Interviewer: How does an antibody grip a surface that mixes charged side chains, hydrophobic patches and exposed backbone? That is the problem at this site on a DUF1462 family protein from Thermosulfuriphilus ammonigenes.

The target sequence is: MKVLVFDRPCLVSECTGEACMPGPAARCSLGKEVRDQFEILKEEVERRFGNQAEVIYIDVNRDERANRYEAAMAVLARMVEPPVVTVEGEVIGSGEIPVKKVIDYLQGFLARN

The starting Fv, numbered sequentially along each chain, is: VH: EVQLQQSGAELVKPGASVKLSCTASGFTSTRASMHWVKQRPEQGLEWIGRIDPYSGDTKYDPKFQGKATITADTSSNSAYLQLSSLTSEDTAVYYCSRSFLNLPIIYWGQGTLVTVSA VL: DIQMTQSPSSLSASLGGKVTITCKASQDISKKLAWYQHKPGKGPRLLIHYADQLFPGIPSRFSGSGSGRDYSFSISNLEPEDIATYYCLQYYSGYTFGGGTKLEIK

The two are predicted to dock like this:
Amino acid sequence: MKVLVFDRPCLVSECTGEACMPGPAARCSLGKEVRDQFEILKEEVERRFGNQAEVIYIDVNRDERANRYEAAMAVLARMVEPPVVTVEGEVIGSGEIPVKKVIDYLQGFLARN
Amino acid sequence: EVQLQQSGAELVKPGASVKLSCTASGFTSTRASMHWVKQRPEQGLEWIGRIDPYSGDTKYDPKFQGKATITADTSSNSAYLQLSSLTSEDTAVYYCSRSFLNLPIIYWGQGTLVTVSA
Amino acid sequence: DIQMTQSPSSLSASLGGKVTITCKASQDISKKLAWYQHKPGKGPRLLIHYADQLFPGIPSRFSGSGSGRDYSFSISNLEPEDIATYYCLQYYSGYTFGGGTKLEIK
Repeated sequence: MKVLVFDRPCLVSECTGEACMPGPAARCSLGKEVRDQFEILKEEVERRFGNQAEVIYIDVNRDERANRYEAAMAVLARMVEPPVVTVEGEVIGSGEIPVKKVIDYLQGFLARN
Repeated sequence: EVQLQQSGAELVKPGASVKLSCTASGFTSTRASMHWVKQRPEQGLEWIGRIDPYSGDTKYDPKFQGKATITADTSSNSAYLQLSSLTSEDTAVYYCSRSFLNLPIIYWGQGTLVTVSA
Repeated sequence: DIQMTQSPSSLSASLGGKVTITCKASQDISKKLAWYQHKPGKGPRLLIHYADQLFPGIPSRFSGSGSGRDYSFSISNLEPEDIATYYCLQYYSGYTFGGGTKLEIK
């Protein structure tokens, strides 16, 4: 099972002030905050599912693999709030990493397969 | 590289049916809607309908209810448009296209010309 | 069902000029409106989404505005490659294209 986290960290040009305070229309993330949430998700998934699930972070500004995903293009185009989290192509959340919903979805997926 | 590849041109008689195909390649497993769009000669674009390939859920513009049937095959990454009881009004280019969820359409096929002629 | 009224149906303009196209929805569509460019022999190209957001890679001479039922699209500094038919699309409930605007450059 693959869990993908599509993120668009704010570009320098989208930040205001030293603390990077993006405007409401920027639809970008504070990259450190999302990476911290990602590590929590990754640890929790590894603890519960081991090698049965893989958690992958994709920065849509930089990762060439982004071209292969509609979710990545939607994030890049500012159509949705980053991060966008998918499990086997199913969208589980946007704007945050919903750790509990991802775990619940993975458990349900394993019970059916 | 992502691509939507459509089946070739069709020449058909009035009253017949036709089934067009569209195959997606280069897309990695992401939930997407597959759409069909009609363009008659010298006329604008008309949205026919869409399918969610995994649930099988469809939605049609009312103008195409009973005329168009959209199906999908997830094993071949393909969507299909069947048009029934063809008339000269059905002569058009038909585009398949793809969107993320209910967002604007981003990806388009090359179009398939259907000609209905006695 | 949501109806989209696009005007004008055709335009003629000079290189380097500016044109404006409008779409009016039959109800409030909450800025869920996109603009497409369509050239013969190709699939349409997404230019603008959510009324005023440029799609990645689209030049800033394309712009959009509007809210509620009333939306506008403009091309400034017209270039020869801008010869095309332009469509609005509402995606608030189902999908409905406007009637199109054929742009010619004299």

Designer: Every structure and binding effect here comes from computational prediction rather than laboratory measurement. Initially, CDR-H1 lies along target R68, Y69, G89 and E90, CDR-H3 reaches from target E70 to M79 and V91, and the light chain meets the stretch from target M73 to M79. Each mutant is built on, and compared with, the best design so far, the template.

Interviewer: How would you categorise heavy-chain L101F: affinity-enhancing, affinity-reducing or affinity-neutral?

Designer: Affinity-neutral, by prediction. In CDR-H3, leucine only grazes target V91, while the larger phenylalanine rests against it. Heavy-chain Y107 meanwhile loses contact with target E70, so the changes may cancel. The template stays.

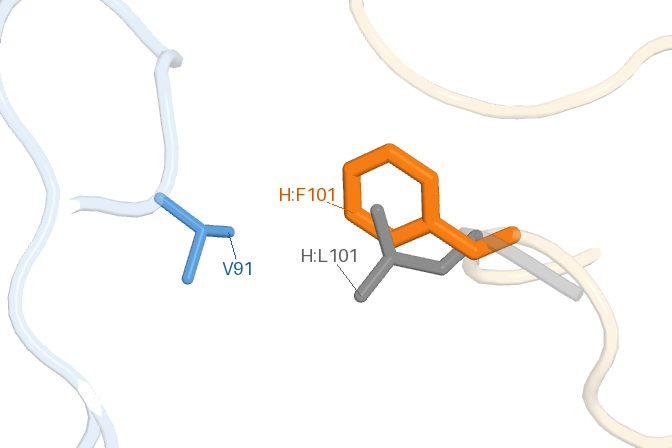
Heavy-chain L101F beside target V91, with the old side chain gray, the new one orange and target residues blue. These views use one predicted model apiece and draw its polar contacts as dashes; the text goes by what most predictions agree on, which may be fewer bonds.

Interviewer: Does heavy-chain S29A+F100G+I106Y strengthen the hold on the target?

Designer: No, predicted binding gets much weaker, and no reliable pose emerges. In the template, S29 in CDR-H1 skims target E88 and G89. In CDR-H3, F100 covers target E70, A71, A74 and V91, and I106 meets target M79. Removing that broad ring is a plausible cause, but the three substitutions cannot be separated. None is kept.

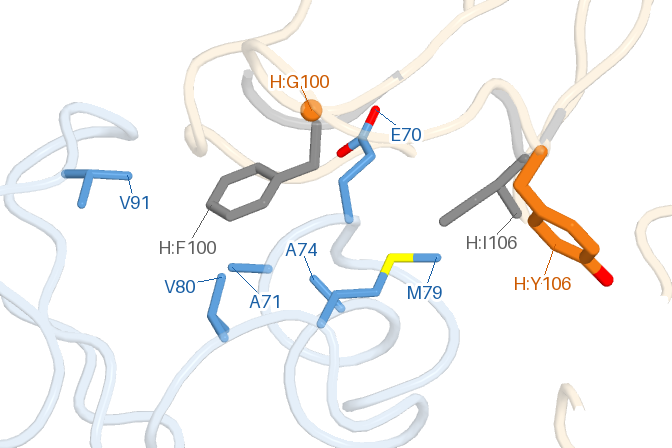
Heavy-chain F100G and I106Y overlaid on the template's pose, near target E70, A74, M79 and V91.

Interviewer: Does heavy-chain Y107G + light-chain Q53E reduce binding?

Designer: Yes, it is predicted to. Glycine gives up the CDR-H3 tyrosine's packing against target E70. In CDR-L2, glutamate turns a glancing contact with target R78 into a salt bridge. An exposed ion pair may gain little over hydration, and glycine may loosen the loop, but either substitution could be responsible. Both are dropped.

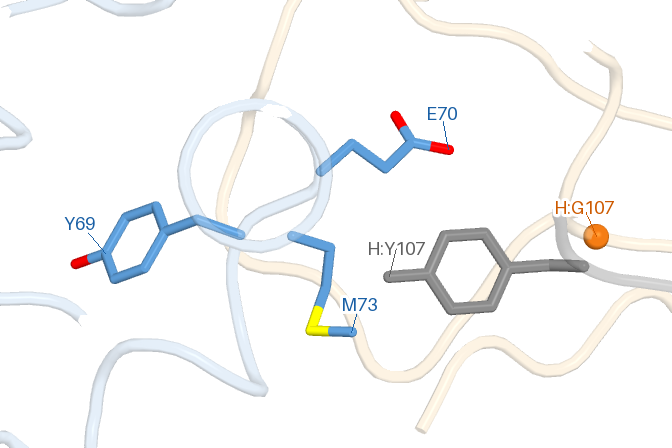
Heavy-chain Y107G with target Y69, E70 and M73.

Interviewer: What would you anticipate from heavy-chain R31K + light-chain Q53I?

Designer: A predicted improvement. In CDR-H1, arginine's salt bridge to target E90 and backbone hydrogen bond to target G89 give way to lysine packing against both. Isoleucine settles against target R78, whose side chain offers hydrocarbon surface as well as charge. The credit cannot be divided, and the pair enters the template.

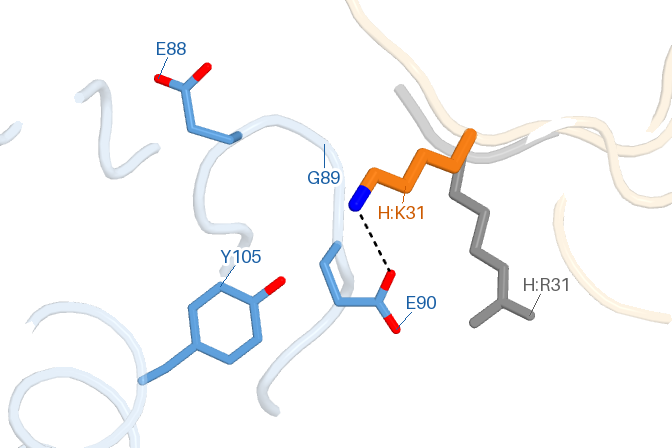
Heavy-chain R31K with target E88, G89 and E90.

Interviewer: Where does light-chain H49L fall: enhancing, reducing or neutral?

Designer: Strongly affinity-reducing in the model, with no dependable pose. This framework histidine hydrogen-bonds to the backbone of target A77 and lies against target M79. Leucine can pack but has no polar side-chain atoms, which suggests that the bond or the ring's shape matters. Histidine stays.

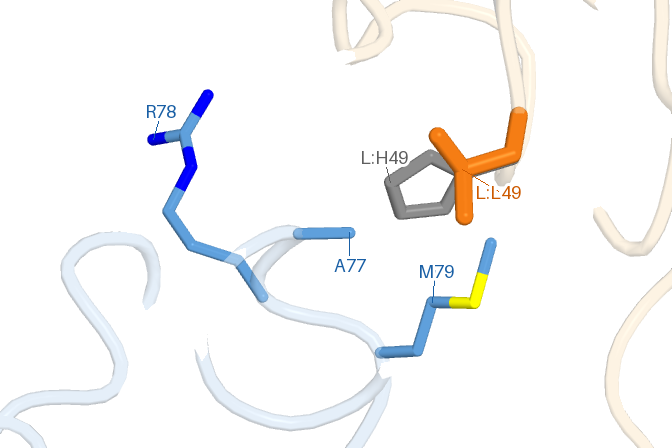
Light-chain H49L overlaid on the template's pose, beside target A77, R78 and M79.

Interviewer: Does heavy-chain T30I tighten the grip?

Designer: No, computed binding stays roughly where it was. This CDR-H1 threonine touches target E70, whereas isoleucine touches target G89, and heavy-chain A32 also leaves target E70. Contact seems to move without improving, so the template is unchanged.

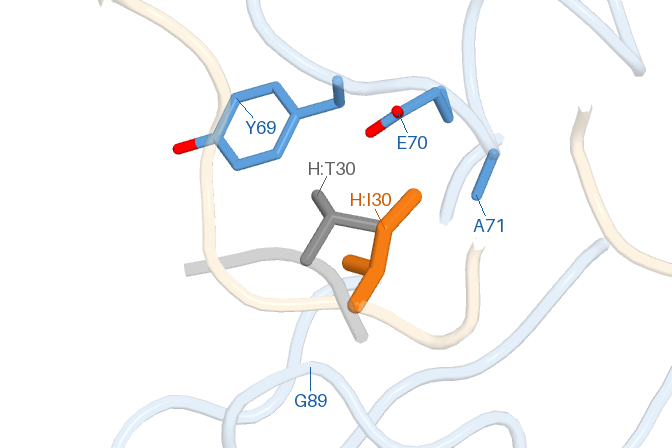
Heavy-chain T30I among target Y69, E70, A71 and G89.

Interviewer: Does heavy-chain R98K+F100R weaken binding?

Designer: Yes, drastically, by prediction, and the pose becomes uncertain. R98 in CDR-H3 packs against target E70 and forms a salt bridge with it. Lysine keeps the charge but lacks arginine's flat, branched tip. F100R brings a charge to the largely nonpolar patch around target A71, A74 and V91. Either could hurt, and neither is kept.

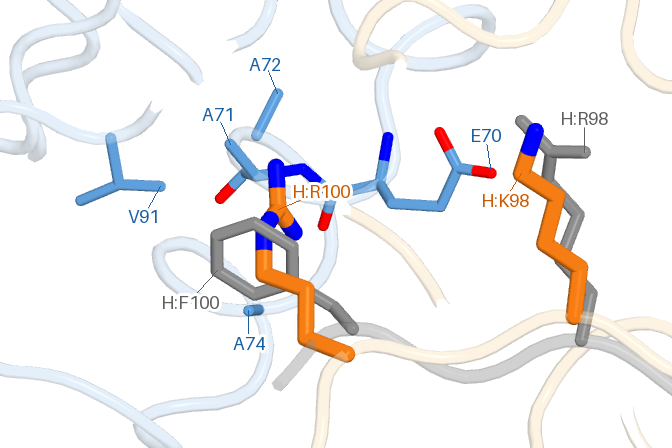
Heavy-chain R98K and F100R overlaid on the template's pose, near target E70, A71, A74 and V91.

Interviewer: What outcome would you expect for heavy-chain R98N+F100Y+P104L?

Designer: A steep predicted decline, again without a trustworthy pose. Asparagine cannot form the salt bridge to target E70, tyrosine adds a hydroxyl to the ring on the nonpolar patch, and leucine replaces a rigid CDR-H3 proline resting on target M79. Even the modest F100Y cannot be judged alone in this company. The template stands.

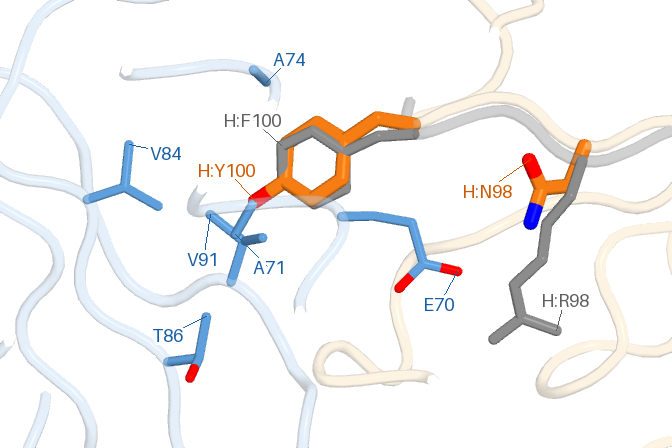
Heavy-chain R98N and F100Y overlaid on the template's pose, near target E70, A71, A74 and V91.

Interviewer: Is heavy-chain L103N enhancing, reducing or neutral?

Designer: Affinity-enhancing, in the prediction. This CDR-H3 leucine lies against target M79 and V80. Asparagine keeps the M79 contact and hydrogen-bonds to its backbone, so a polar partner seems to suit this loop. CDR-H1 also shifts, with heavy-chain F27 taking over from T28 the backbone bond to target R68, which may contribute. This mutant becomes the template.

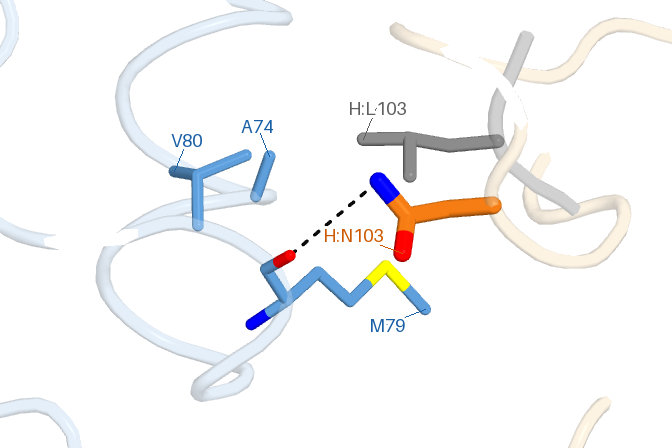
Heavy-chain L103N with target A74, M79 and V80.

Interviewer: Does heavy-chain K31Q+I106V + light-chain F55Y strengthen binding?

Designer: Yes, modelled binding strengthens. Lysine, which in this template forms a salt bridge with target E90, becomes a glutamine that packs against target E90 and V91 and hydrogen-bonds to the V91 backbone. Valine preserves the contact with target M79. The CDR-L2 tyrosine keeps target A77 and M79 but lets go of M73, which light-chain P56 picks up. Heavy-chain S29 also gains a bond to the backbone of target G89. The backbone bonds may explain the gain, though no substitution is isolated. All three carry forward.

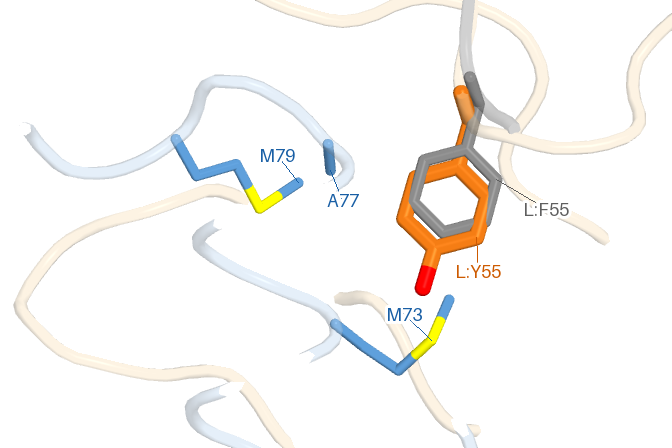
Light-chain F55Y with target M73, A77 and M79.

Interviewer: Does heavy-chain S99D reduce binding?

Designer: Yes, the prediction is weaker. This CDR-H3 serine just brushes target E70, and aspartate makes no lasting contact. The contacts explain little, although a negative charge near that glutamate could be unfavorable. Serine remains.

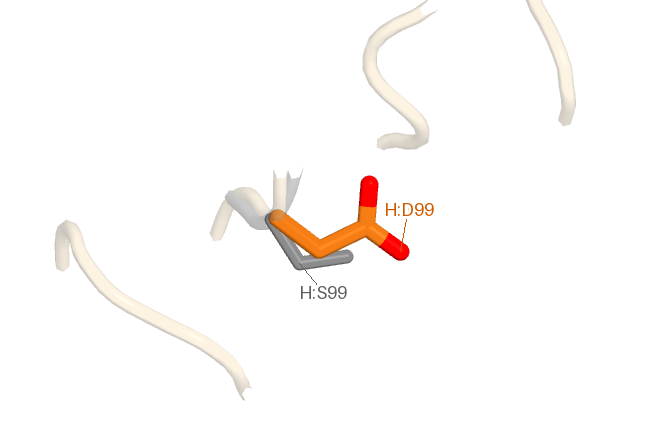
Heavy-chain S99D, with no target residue close enough to be drawn.

Interviewer: What would you anticipate with light-chain P56R?

Designer: A large predicted decline. The CDR-L2 proline nestles against target M73, L76 and A77, while arginine reaches only the first two. Heavy-chain Y107 also loses target E70, though heavy-chain E1 gains a backbone bond to target N67. I infer that this nonpolar helix face suits a compact, rigid ring better than a long, charged side chain. Proline stays.

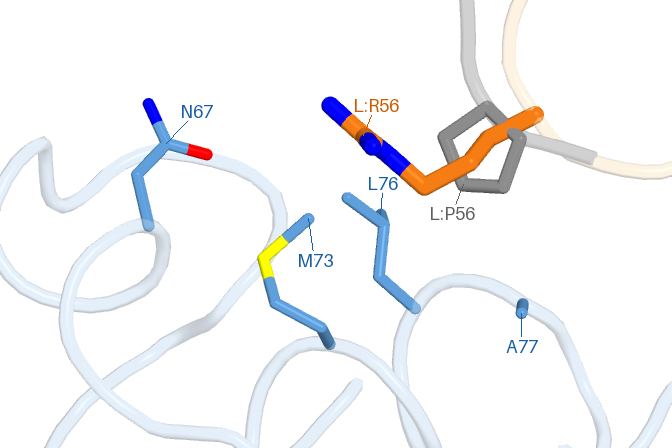
Light-chain P56R with target N67, M73, L76 and A77.

Interviewer: How would you categorise heavy-chain F27Q+R98D?

Designer: Sharply affinity-reducing, as computed. In CDR-H1, glutamine retains the packing against target R68 and Y69 and the backbone bond to target E70, but loses the one to R68. Aspartate replaces the salt bridge to target E70 with two negative charges close together. Repulsion is the likelier cause, though F27Q may share the blame. Neither is adopted.

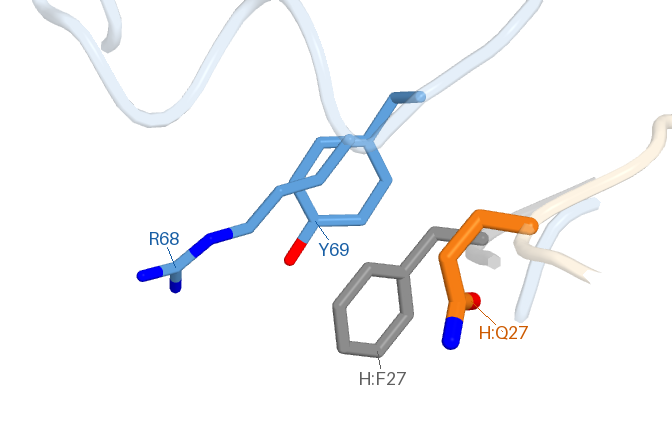
Heavy-chain F27Q beside target R68 and Y69.

Interviewer: Does heavy-chain V106Y strengthen the hold?

Designer: No, predicted binding gets weaker. Valine touches only target M79, whereas tyrosine also reaches target A74 and E70 and hydrogen-bonds to the E70 backbone. However, heavy-chain F100 loses target E70 and picks up V80. The bulky tyrosine may crowd that ring, so more contact need not mean a better fit. Valine stays.

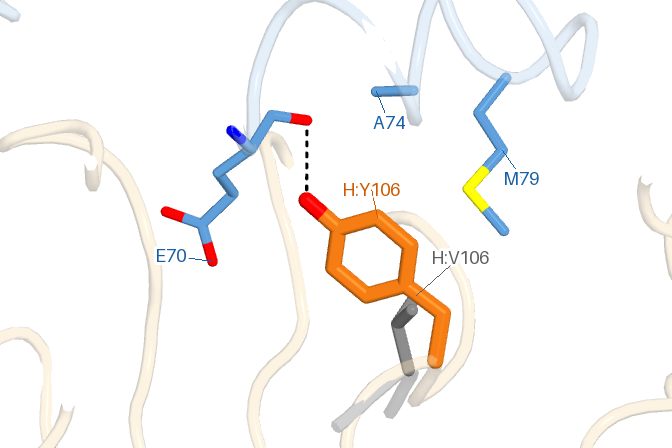
Heavy-chain V106Y with target E70, A74 and M79.

Interviewer: Does heavy-chain F27Y+Y107T weaken binding?

Designer: No, binding holds in the model. Tyrosine at 27 reproduces phenylalanine's backbone bonds to target R68 and E70 and its packing against target R68 and Y69. Threonine at 107 gives up the contact with target E70, which therefore looks dispensable here. With no clear gain, the template stays.

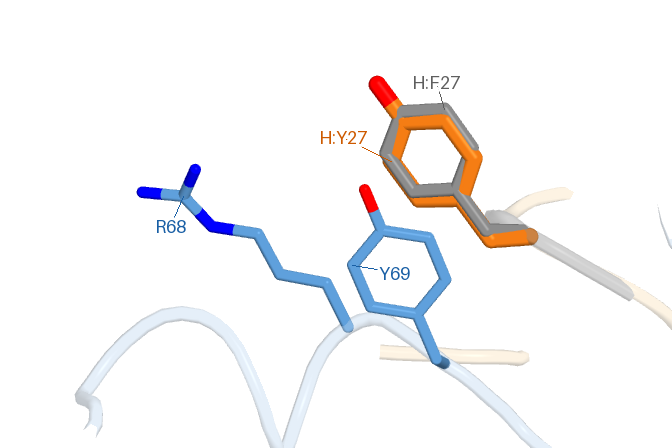
Heavy-chain F27Y beside target R68 and Y69.

Interviewer: What would you expect from heavy-chain T30I+F100V + light-chain P56A?

Designer: A severe predicted decline, with no settled pose. T30 now makes a backbone bond to target G89, so the earlier tolerance of isoleucine may not carry over. Valine and alanine shrink the side chains covering target A71, A74 and V91 and target M73, L76 and A77, respectively. Lost packing is plausible, but the causes are entangled. All three are dropped.

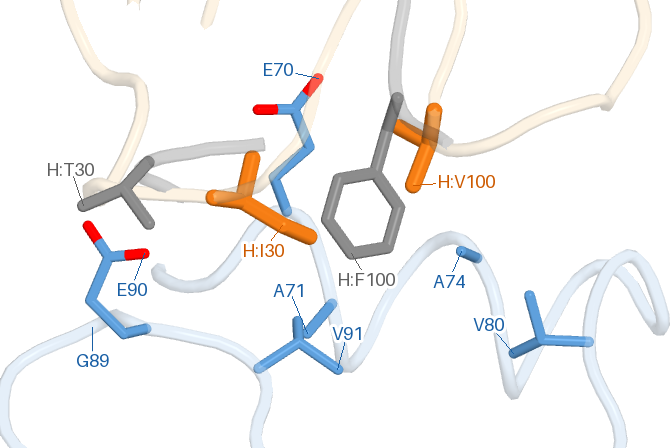
Heavy-chain T30I and F100V near target E70, A74, G89 and V91.

Interviewer: Is heavy-chain S29Q enhancing, reducing or neutral?

Designer: Heavily affinity-reducing, by prediction. S29 hydrogen-bonds through its own backbone to target E70 and also bonds to the backbone of target G89. Glutamine loses both and only grazes G89, while heavy-chain T28 replaces F27 against target R68 and Y69. The longer side chain probably cannot fit and shifts CDR-H1. Serine is retained.

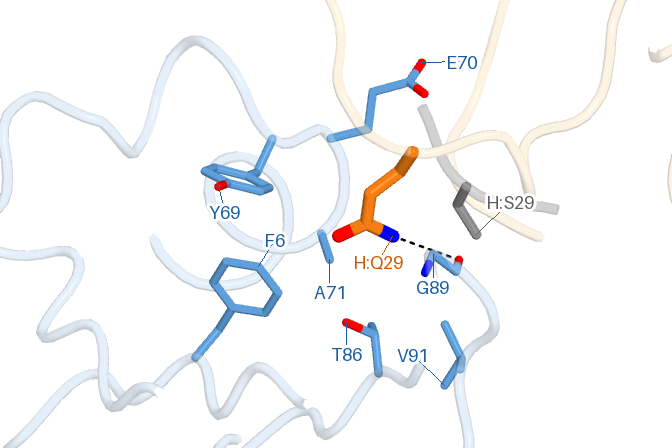
Heavy-chain S29Q among target Y69, E70, A71, G89 and V91.

Interviewer: Which design comes out best overall?

Designer: The template with heavy-chain R31Q+L103N+I106V + light-chain Q53I+F55Y. It is predicted to bind far better than the start, and its modelled interface is confident.

Its sequence is: VH: EVQLQQSGAELVKPGASVKLSCTASGFTSTQASMHWVKQRPEQGLEWIGRIDPYSGDTKYDPKFQGKATITADTSSNSAYLQLSSLTSEDTAVYYCSRSFLNNPIVYWGQGTLVTVSA VL: DIQMTQSPSSLSASLGGKVTITCKASQDISKKLAWYQHKPGKGPRLLIHYADILYPGIPSRFSGSGSGRDYSFSISNLEPEDIATYYCLQYYSGYTFGGGTKLEIK

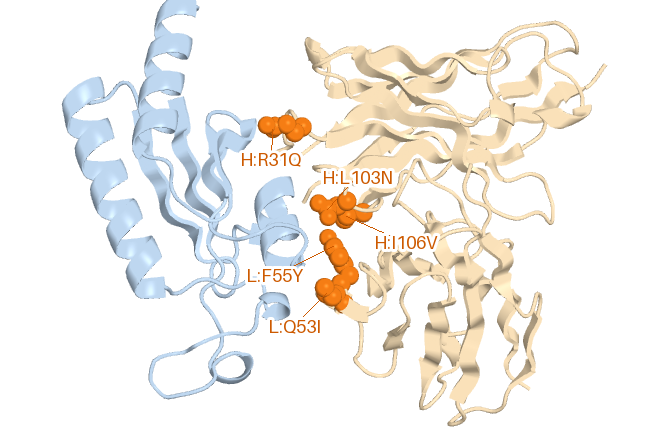
The final complex, with the target pale blue, the binder pale orange and side chains that differ from the start as orange spheres.

Interviewer: So what does this target want from a binder?

Designer: The predictions favor hydrogen bonds to its exposed backbone: light-chain H49 to target A77, heavy-chain N103 to target M79, and a small heavy-chain S29 to target G89. Light-chain P56 suits the nonpolar helix face, and a modest aliphatic residue at heavy-chain 106 suits target M79. Single substitutions support each of these choices.

They also favor heavy-chain R98 against target E70 and heavy-chain F100 across target A71, A74 and V91. Every mutant altering either fares far worse, though always alongside other substitutions. Heavy-chain Q31, bonding to the backbone of target V91, and light-chain I53 and Y55, packing around target A77 to M79, likewise have support only in combination.

The predictions argue against acidic residues near target E70, bulk at heavy-chain 29 or 106, leucine at light-chain 49 and arginine at light-chain 56. Salt bridges to target R78 and E90 appear optional, and an added contact is worth little if it displaces its neighbors.